# Designing an antibody against a mixed surface on RusA

The site addressed here, on the crossover junction endodeoxyribonuclease RusA, poses a problem of mixed chemistry. Its strands display aromatic and aliphatic side chains among acidic and basic ones, and its loops add further charges and exposed backbone. A binder has to cover the greasy patches while supplying partners for the polar groups it takes away from water.

Nothing here was measured experimentally: all structures and binding effects were computational predictions.

Target sequence: MSKLKLGEELINLTEFFMAMEPPTVTHQEHKVTIVNGRPVFYDPPELKAAKEKLIGNLYKYRIMEPYRTGVRLITKWCFPKKEHKDGEYRITKPDTDNLQKMLKDCMTLVGFWKDDALVASEITEKFWAKTPGIYIRIEEL

Starting antibody Fv: VH: EVQLVESGGGLVQPGGSLRLSCAASGFTISNRYIHWVRQAPGKGLEWVARIYARSRTTRYADSVKGRFTISADTSKNTAYLQMNSLRAEDTAVYYCSRNLNPTSYALSVWGQGTLVTVSS VL: DIQMTQSPSSLSASVGDRVTITCRASQDIGDFLAWYQQKPGKAPKLLIYSGDDLQSGVPSRFSGSRSGTDFTLTISSLQPEDFATYYCQQADFTDHTFGQGTKVEIK

The two are predicted to dock like this:
């Protein structure tokens, strides 16, 4: 939900929280397997499903025009806390770089930017939370 | 042990400026939201602004946009509210407060408040 | 954007009474709602967060519940120290609007 008012000096701001269980499956979750005596890296069905889930949720927050200048992407990955404390940093897999790669790929597909190379600044955090979801904020640089 | 202490309130004329400080102790503000919430005499609570100190991401109530600036200095463990172009309706007790934890935004820690009076 | 409509604006009740205060969000806010108690001359105190979670140190007679966009604060057996004004607040990642308050008087 972007808040932009005419007559004020406001930066273009995209900021929302996707209420969902964040995916835990990333490219690094699957090991190489052996096919005909050779190692093969593969993209399993659950990774495809995770990307489809992300795209479906991101679509609700799609913007009319993609960002065309450099941006800062700010994210908070809020995983279901279970026995952990609400707001405790998650210090176990999945890795933040893998999560961010998957998210940026999905955001490119939804149309937030033409190329994720425009994301020149990233701040990301990973938590255990009572309310699972992904917080996303995009700021033009 | 965990405390927020506001300072900088006082009497100021309309159109004037004032800077409030919110000094934190017993925790580090870096991964917390610091909020300003005000309460005019005899009235309810009004949220004013917040900042996430690590990313310096800010948000303001419409009533103060363009006039107030929230900032944080993590080296001093302190947040600030710069108030410009003050109006009589800005007269209030100003509280700073902190969110409960990094994923819960309920305001669990509150300062004692500092009074700002805008009057000629 | 989001408005938080709180009711009633005031009420009087006796010690031991069950008291309910409601808060309606103008749109879906999930569980992102907090309840506060404020006594005269004091800063607000967090009672309930995330709709129904009791803050540490708050007596168990306080509880929160949600039905769609309607949230309720309940005091199961009102005590003399519960004389105060109660506020709800949208407490999420982006929006932080307070309700107008409910004053509870004890006879």
């Amino acid at each position: 939900m972007s808040k932009l008012k005419l007559g004020e000096e406001l930066i273009n701001l995209t900021e929302f929280f996707m209420a969902m269980e964040p995916p835990t499956v990333t490219h690094q979750e699957h090991k190489v397997t052996i096919v005909n005596g050779r190692p093969v890296f593969y993209d399993p069905p659950e990774l495809k499903a995770a990307k489809e889930k992300l795209i479906g949720n991101l679509y609700k927050y799609r913007i009319m025009e993609p960002y065309r200048t450099g941006v800062r992407l700010i994210t908070k990955w809020c995983f279901p806390k279970k026995e952990h404390k609400d707001g405790e940093y998650r210090i176990t897999k999945p890795d933040t770089d893998n999560l961010q790669k998957m998210l940026k790929d999905c955001m490119t597909l939804v149309g937030f930017w033409k190329d994720d190379a425009l994301v020149a600044s990233e701040i990301t955090e990973k938590f255990w939370a009572k309310t699972p979801g992904i917080y996303i904020r995009i700021e033009e640089l | 042990e965990v405390q927020l202490v506001e300072s900088g309130g006082g009497l100021v004329q309309p159109g004037g400026s004032l800077r409030l400080s919110c000094a934190a102790s017993g925790f580090t503000i870096s991964n917390r939201y610091i909020h300003w919430v005000r309460q005019a005499p005899g009235k309810g609570l009004e949220w004013v602004a917040r900042i996430y100190a690590r990313s310096r991401t800010t948000r303001y109530a419409d009533s103060v946009k363009g006039r107030f600036t929230i900032s944080a200095d993590t080296s001093k463990n302190t947040a600030y509210l710069q108030m410009n172009s003050l109006r009589a309706e800005d007269t209030a007790v100003y509280y700073c407060s902190r969110n409960l934890n990094p994923t819960s935004y309920a305001l669990s820690v509150w300062g004692q408040g500092t009074l700002v009076t805008v009057s000629s | 954007d989001i408005q938080m409509t709180q009711s009633p604006s005031s009420l009087s009740a006796s010690v031991g009474d069950r008291v309910t205060i409601t808060c309606r969000a103008s749109q879906d806010i999930g569980d992102f709602l907090a309840w506060y108690q404020q006594k005269p001359g004091k800063a607000p105190k967090l009672l309930i967060y995330s709709g129904d979670d009791l803050q540490s140190g708050v007596p168990s007679r306080f509880s929160g519940s949600r039905s769609g966009t309607d949230f309720t604060l309940t005091i199961s057996s009102l005590q003399p120290e519960d004389f105060a004004t109660y506020y709800c607040q949208q407490a999420d990642f982006t929006d932080h609007t307070f309700g107008q308050g409910t004053k509870v008087e004890i006879k």

Binder residues are marked HC for the heavy chain or LC for the light chain, and residues without a chain label belong to the target. Numbering runs sequentially along each chain, without an antibody numbering scheme. Each trial was built on, and compared with, the best design so far, called the parent sequence.

## 1. HC R54H and LC Q27I/T94H

HC R54 formed a hydrogen bond with target Y89 and a salt bridge with E125. LC T94 rested against E15, while LC Q27 had no lasting contact. Together, the mutations were predicted to leave binding essentially unchanged.

HC H54 lay against I123 and E125 without the arginine's polar bonds, LC H94 only grazed E15, and LC I27 found no partner. The backbone of HC P102 gained a hydrogen bond to K76. Gains may have offset losses, and the parent sequence was kept.

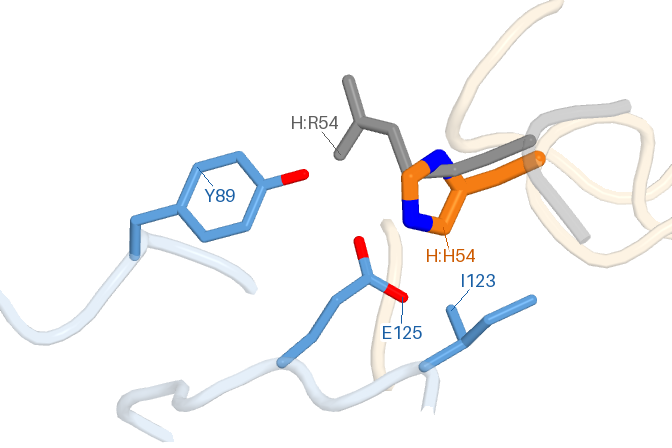
HC R54H beside target Y89, I123 and E125, with the old side chain in gray, the new one in orange and target residues in blue. Only one of the repeated predictions is pictured each time, with dashes for its possible hydrogen bonds; the discussion ignores those that don't recur across predictions.

## 2. HC N101T

In CDR-H3, HC N101 hydrogen-bonded to the side chain and backbone of target D86 and lay against D86 and G87. Following the mutation, the complex showed improved predicted binding.

HC T101 kept the bond to the D86 side chain but released its backbone and G87. Nearby, HC S104 gained a hydrogen bond to D86. The compact threonine probably let the loop arrange its hydroxyl groups around the carboxylate. This mutation was carried forward.

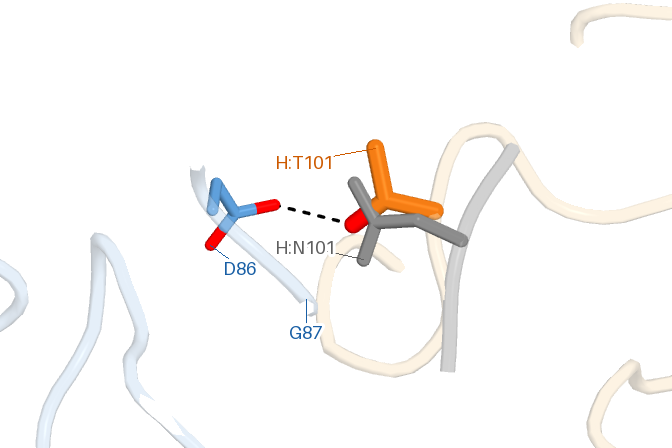
HC N101T with target D86 and G87.

## 3. LC T94V

LC T94, in CDR-L3, sat against target E15 and F16. Valine kept its branched shape while replacing the hydroxyl with a methyl group. The prediction classed this mutant as affinity-neutral.

LC V94 touched the same residues, suggesting that the hydroxyl contributed little. The parent sequence stayed as it was.

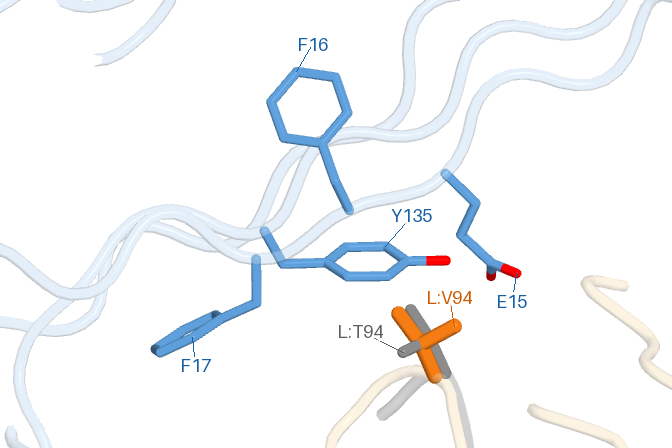
LC T94V with target E15, F16, F17 and Y135.

## 4. HC R54K/T57E and LC T94E

HC R54 bonded to target Y89 and E125, HC T57 leaned on I74 and R137, and LC T94 met E15 and F16. Once mutated, the binder was expected to grip about as tightly as the parent sequence.

HC K54 preserved the arginine's polar bonds. HC E57 added a salt bridge to K76 and a hydrogen bond to Y135, but approached the similarly charged E15, and LC E94 lost steady contact. Attraction and repulsion may have balanced. None of these mutations was retained.

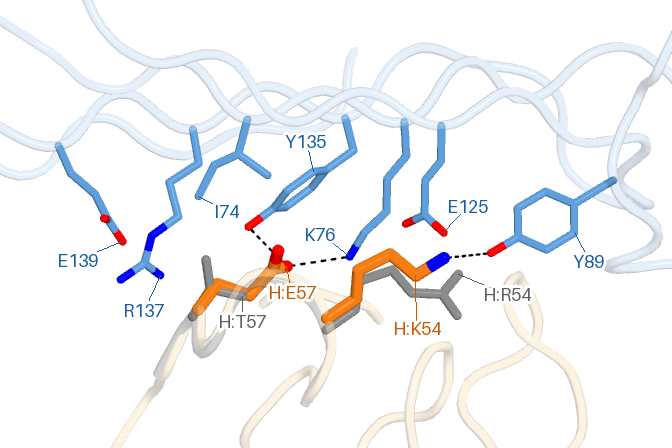
HC R54K/T57E with target residues including K76, Y89, E125, Y135 and R137.

## 5. HC N31L/T57V and LC F32D

HC N31 only brushed target Y89 and E125, HC T57 contacted I74 and R137, and LC F32 in CDR-L1 lay against F17 and T131. Introducing the mutations brought a large decline in predicted binding.

The variant could not be placed reliably on the target and was dropped. Putting a carboxylate where an aromatic ring had met F17 was a plausible cost, but that mutation was not tested alone.

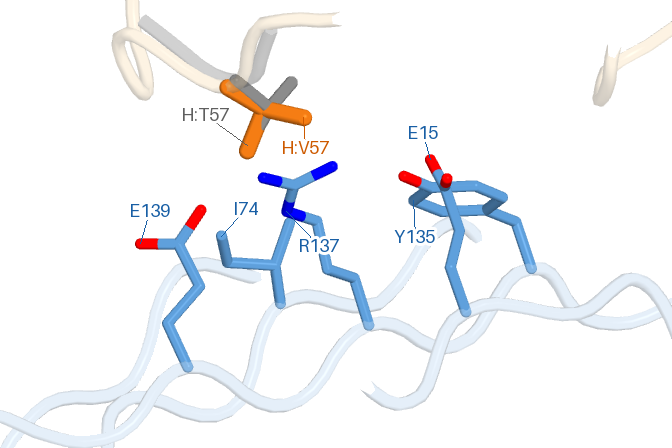
HC T57V with target E15, I74, Y135, R137 and E139.

## 6. HC T101H

HC T101 touched and hydrogen-bonded to target D86. Histidine was evaluated in its place, and the computed verdict on binding was unfavorable.

HC H101 recovered the contacts of the original asparagine, and others appeared elsewhere, including a salt bridge from LC D52 to K130. However, HC S104 lost its bond to D86. That bond was absent with both asparagine and histidine, so threonine's advantage may have lain in accommodating its neighbor. Threonine stayed.

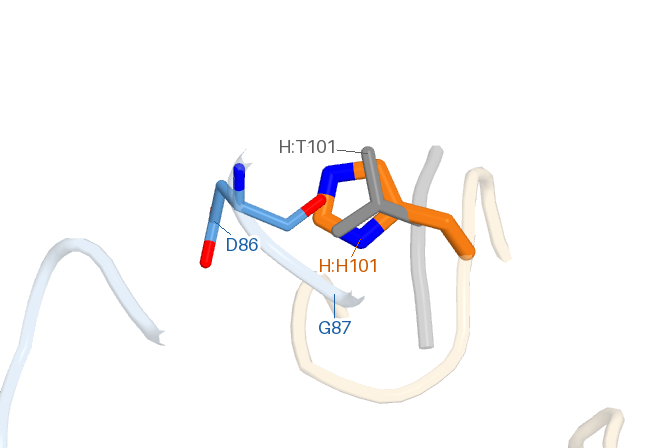
HC T101H with target D86 and G87.

## 7. HC Y52F/T57D and LC F93Y

HC Y52, in CDR-H2, lay against target K76 and E125 and hydrogen-bonded to them. HC T57 touched I74 and R137, and LC F93 nestled among F17, K76 and Y135. The mutations were predicted to weaken binding greatly.

Lacking the hydroxyl, HC F52 made no persistent contact. HC D57 formed a salt bridge with R137 but sat near acidic E15, and LC Y93 lost K76. HC Y105 gained a bond to K76, while HC S104 lost its bond to D86. The disengaged ring at HC 52 may have mattered, although the effects could not be separated. The set was discarded.

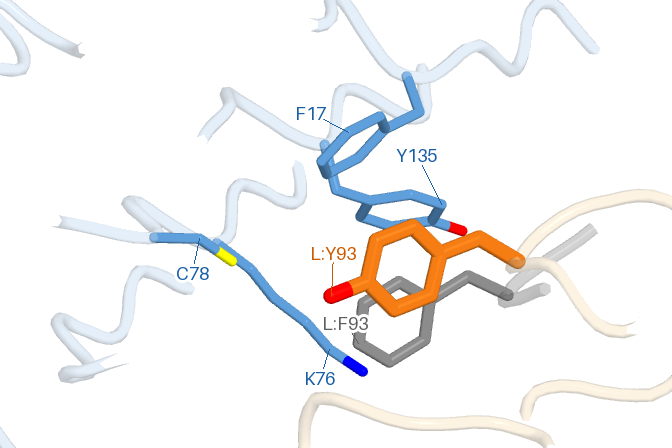
LC F93Y with target F17, K76, C78 and Y135.

## 8. LC T94I

LC T94, against target E15 and F16, was exchanged for the larger, nonpolar isoleucine. Following this mutation, the modelled complex showed about the same binding.

LC I94 additionally reached Y135, but that contact apparently added little. The parent sequence was kept.

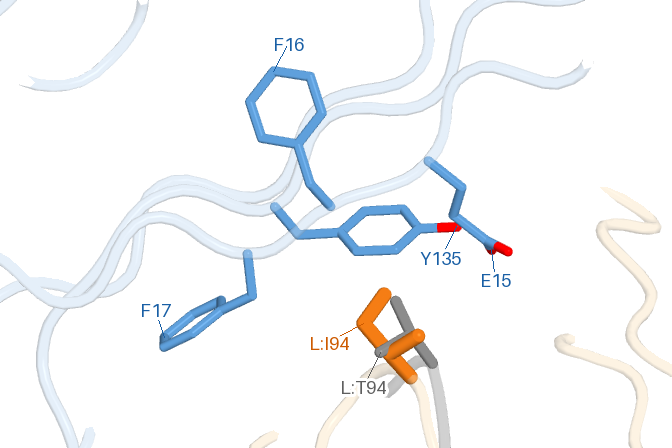
LC T94I with target E15, F16, F17 and Y135.

## 9. HC Y52N/T57R/S104G

HC Y52 bonded to target K76 and E125, HC T57 rested on I74 and R137, and HC S104 bonded to D86. The mutant was classed by prediction as strongly affinity-reducing.

No dependable binding arrangement emerged, so new contacts could not explain the result. Losing the ring, placing a positive charge near R137 and removing the serine hydroxyl could each have contributed. Nothing was carried forward.

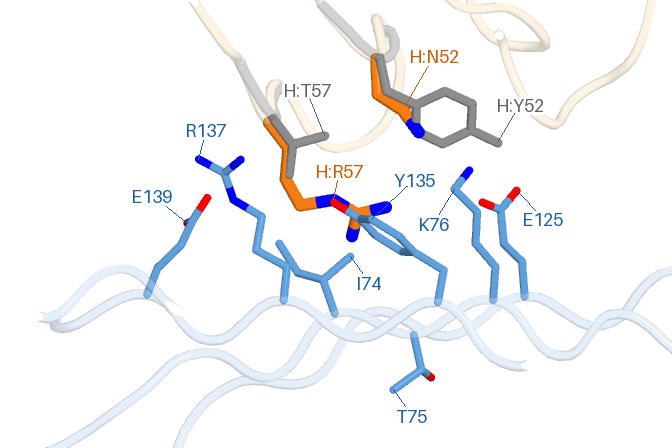
HC Y52N/T57R, overlaid on the parent's pose, with target residues including I74, K76, E125 and R137.

## 10. LC F93R

The ring of LC F93 contacted target F17, K76 and Y135. Once arginine replaced it, the binder was expected to hold the target more loosely than the parent sequence did.

LC R93 still met F17 and Y135 but no longer touched K76. A neutral ring can lie along a lysine's hydrocarbon stem, whereas another positive charge was probably less welcome there. Phenylalanine was retained.

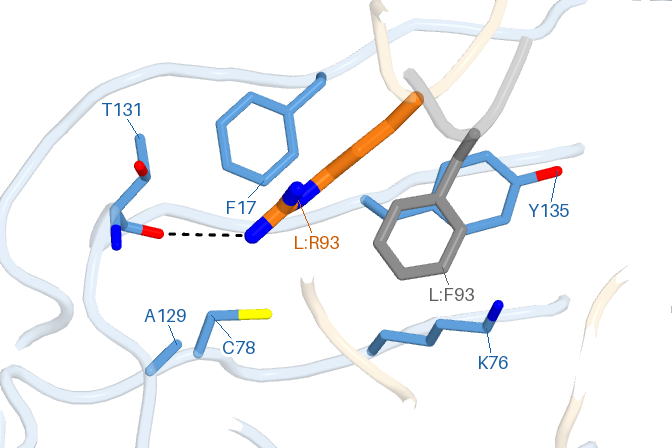
LC F93R with target residues including F17, K76, C78 and Y135.

## 11. HC R54Q/S104D and LC F32Y

HC R54 engaged target Y89 and E125, HC S104 bonded to D86, and LC F32 covered F17 and T131. Introducing these mutations gave a decline in computed binding.

HC Q54 barely reached its former partners, and HC D104 set a negative charge beside D86. LC Y32 preserved the ring's contacts. The heavy-chain charge changes were therefore the likelier causes, though neither was isolated. The parent sequence stood.

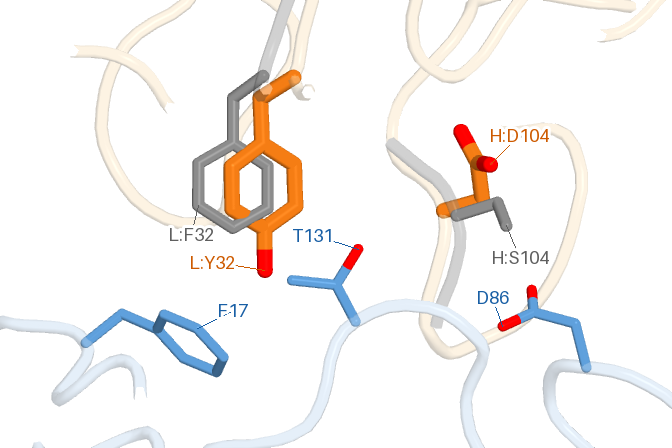
LC F32Y and HC S104D with target F17, D86 and T131.

## 12. HC T103H

HC T103, in CDR-H3, hydrogen-bonded to target D86 and the G87 backbone while fitting against G87, F127 and A129. Histidine was assessed here, and its predicted effect on binding was highly unfavorable.

HC H103 kept a bond to D86 and reached C78, but lost the backbone bond. The binder shifted, HC Y52 no longer lay against K76 and E125, and HC R54 lost its bond to Y89. The bulky ring probably displaced the interface, and new light-chain bonds to K130 did not compensate. The mutation was rejected.

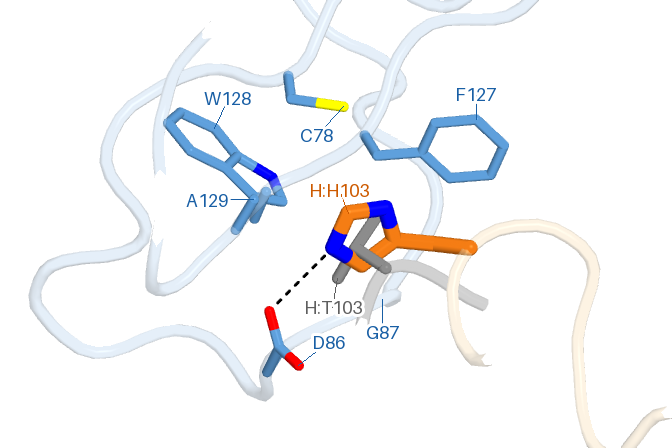
HC T103H with target C78, D86, G87, F127, W128 and A129.

## 13. HC N31F and LC D53L/T94H

HC N31 lightly touched target Y89 and E125, LC D53 in CDR-L2 formed a salt bridge with K130, and LC T94 met E15 and F16. The mutations sharply weakened predicted binding.

The modelled placement was too uncertain to interpret. Leucine could not have kept the salt bridge, and phenylalanine may have fitted poorly at HC 31, but both explanations remained conjecture. The variant was set aside.

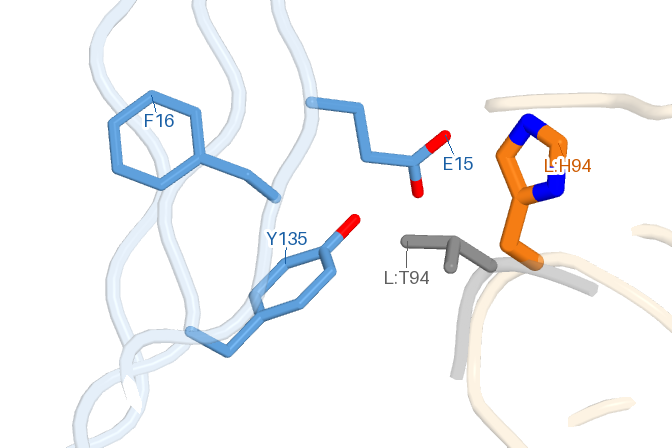
LC T94H with target E15, F16 and Y135.

## 14. HC T103N

HC T103 combined bonds to target D86 and G87 with close contact to F127 and A129. Following its replacement by asparagine, the complex showed severely impaired predicted binding.

HC N103 held on to G87 and F127 but lost D86 and A129. HC T101 also let go of D86, although LC S50 gained a bond to it. Polarity alone was apparently insufficient, and the loop seemed to need threonine's geometry. The parent sequence was retained.

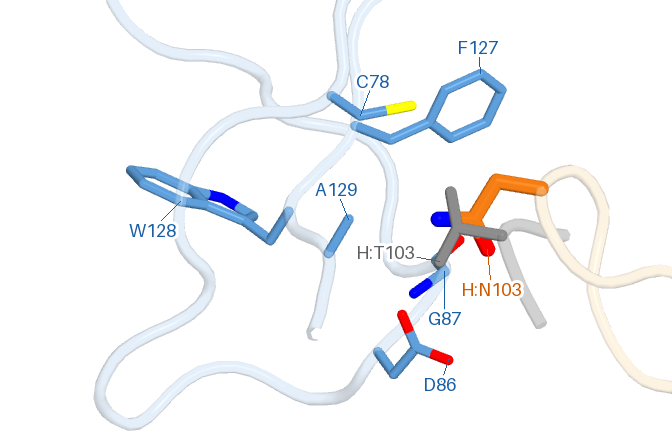
HC T103N with target C78, D86, G87, F127, W128 and A129.

## 15. HC S55D and LC D92S/T94V

HC S55, in CDR-H2, lay against target I74 and I123. LC D92 had no stable contact, and LC T94 touched E15 and F16. The prediction classed this mutant as affinity-enhancing.

HC D55 kept I123 and formed a salt bridge with K76, despite nearby acidic E125. LC V94 also reached Y135, while LC S92 remained unengaged. The salt bridge was a plausible contributor, since LC T94V alone had seemed neutral, but an indirect effect of LC D92S or cooperation among the mutations remained possible. All three entered the parent sequence.

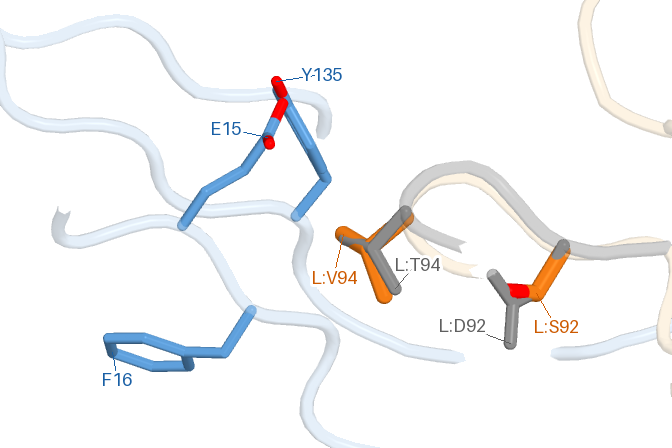
LC D92S/T94V with target E15, F16 and Y135.

## 16. HC T103I

In the new parent sequence, HC T103 still bonded to target D86 and G87 and touched F127 and A129. Once isoleucine took its place, the binder was predicted to grip more loosely.

HC I103 preserved the packing and added C78, but its side chain could not hydrogen-bond. The links from HC S104 to D86 and from HC D55 to K76 also disappeared. A branched shape without the hydroxyl was apparently not enough, and threonine stayed.

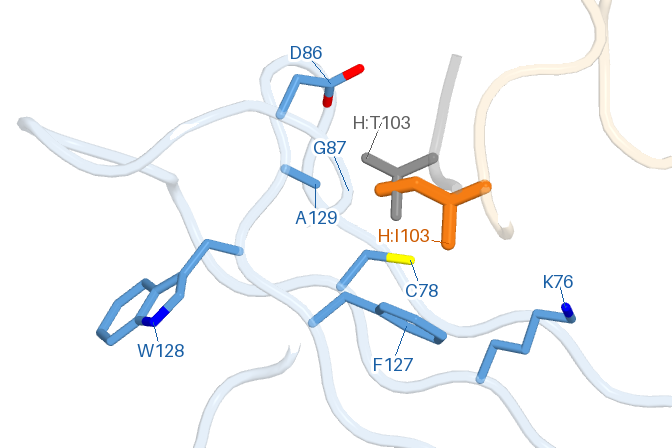
HC T103I with target residues including K76, C78, D86, G87, F127 and A129.

## What the predictions favored

The best design carried HC S55D/N101T and LC D92S/T94V. It was predicted to bind far better than the starting antibody, with moderate confidence in its modelled interface.

Final sequence: VH: EVQLVESGGGLVQPGGSLRLSCAASGFTISNRYIHWVRQAPGKGLEWVARIYARDRTTRYADSVKGRFTISADTSKNTAYLQMNSLRAEDTAVYYCSRNLTPTSYALSVWGQGTLVTVSS VL: DIQMTQSPSSLSASVGDRVTITCRASQDIGDFLAWYQQKPGKAPKLLIYSGDDLQSGVPSRFSGSRSGTDFTLTISSLQPEDFATYYCQQASFVDHTFGQGTKVEIK

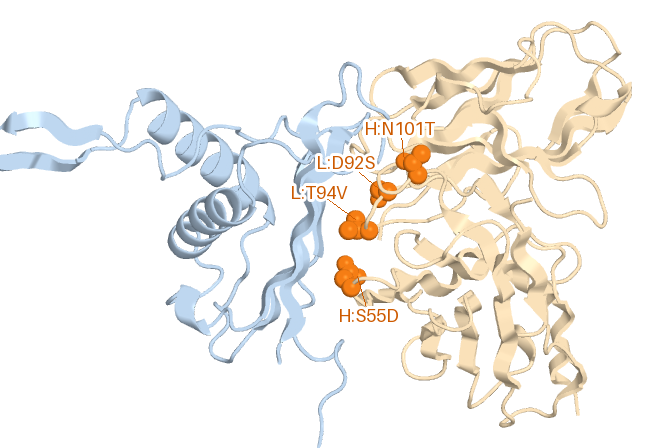
The whole final complex, with the target in pale blue, the binder in pale orange and side chains that differ from the start as orange spheres.

Around target D86, the predictions favored small hydroxyl-bearing side chains: HC T101, T103 and S104. HC T103 seemed to need both its shape and its hydroxyl to bond to the target loop while fitting against F127 and A129.

Across the strands, the favored design placed aromatic LC F32 and F93 against target F17, and HC Y52 against K76 and E125. Complementary charges surrounded them: HC R54 with E125, HC D55 with K76, LC D53 with K130, and the unvaried HC R50 and R59 with E15. Of these positions, only LC 93 was tested alone. LC 94 was more permissive, accepting threonine, valine or isoleucine.

The predictions argued against larger side chains at HC 101 and 103 and against arginine at LC 93. Less directly, combined mutations warned against an acid beside target D86, against stripping the ring from LC F32 or the hydroxyl from HC Y52, and against breaking the salt bridge to K130.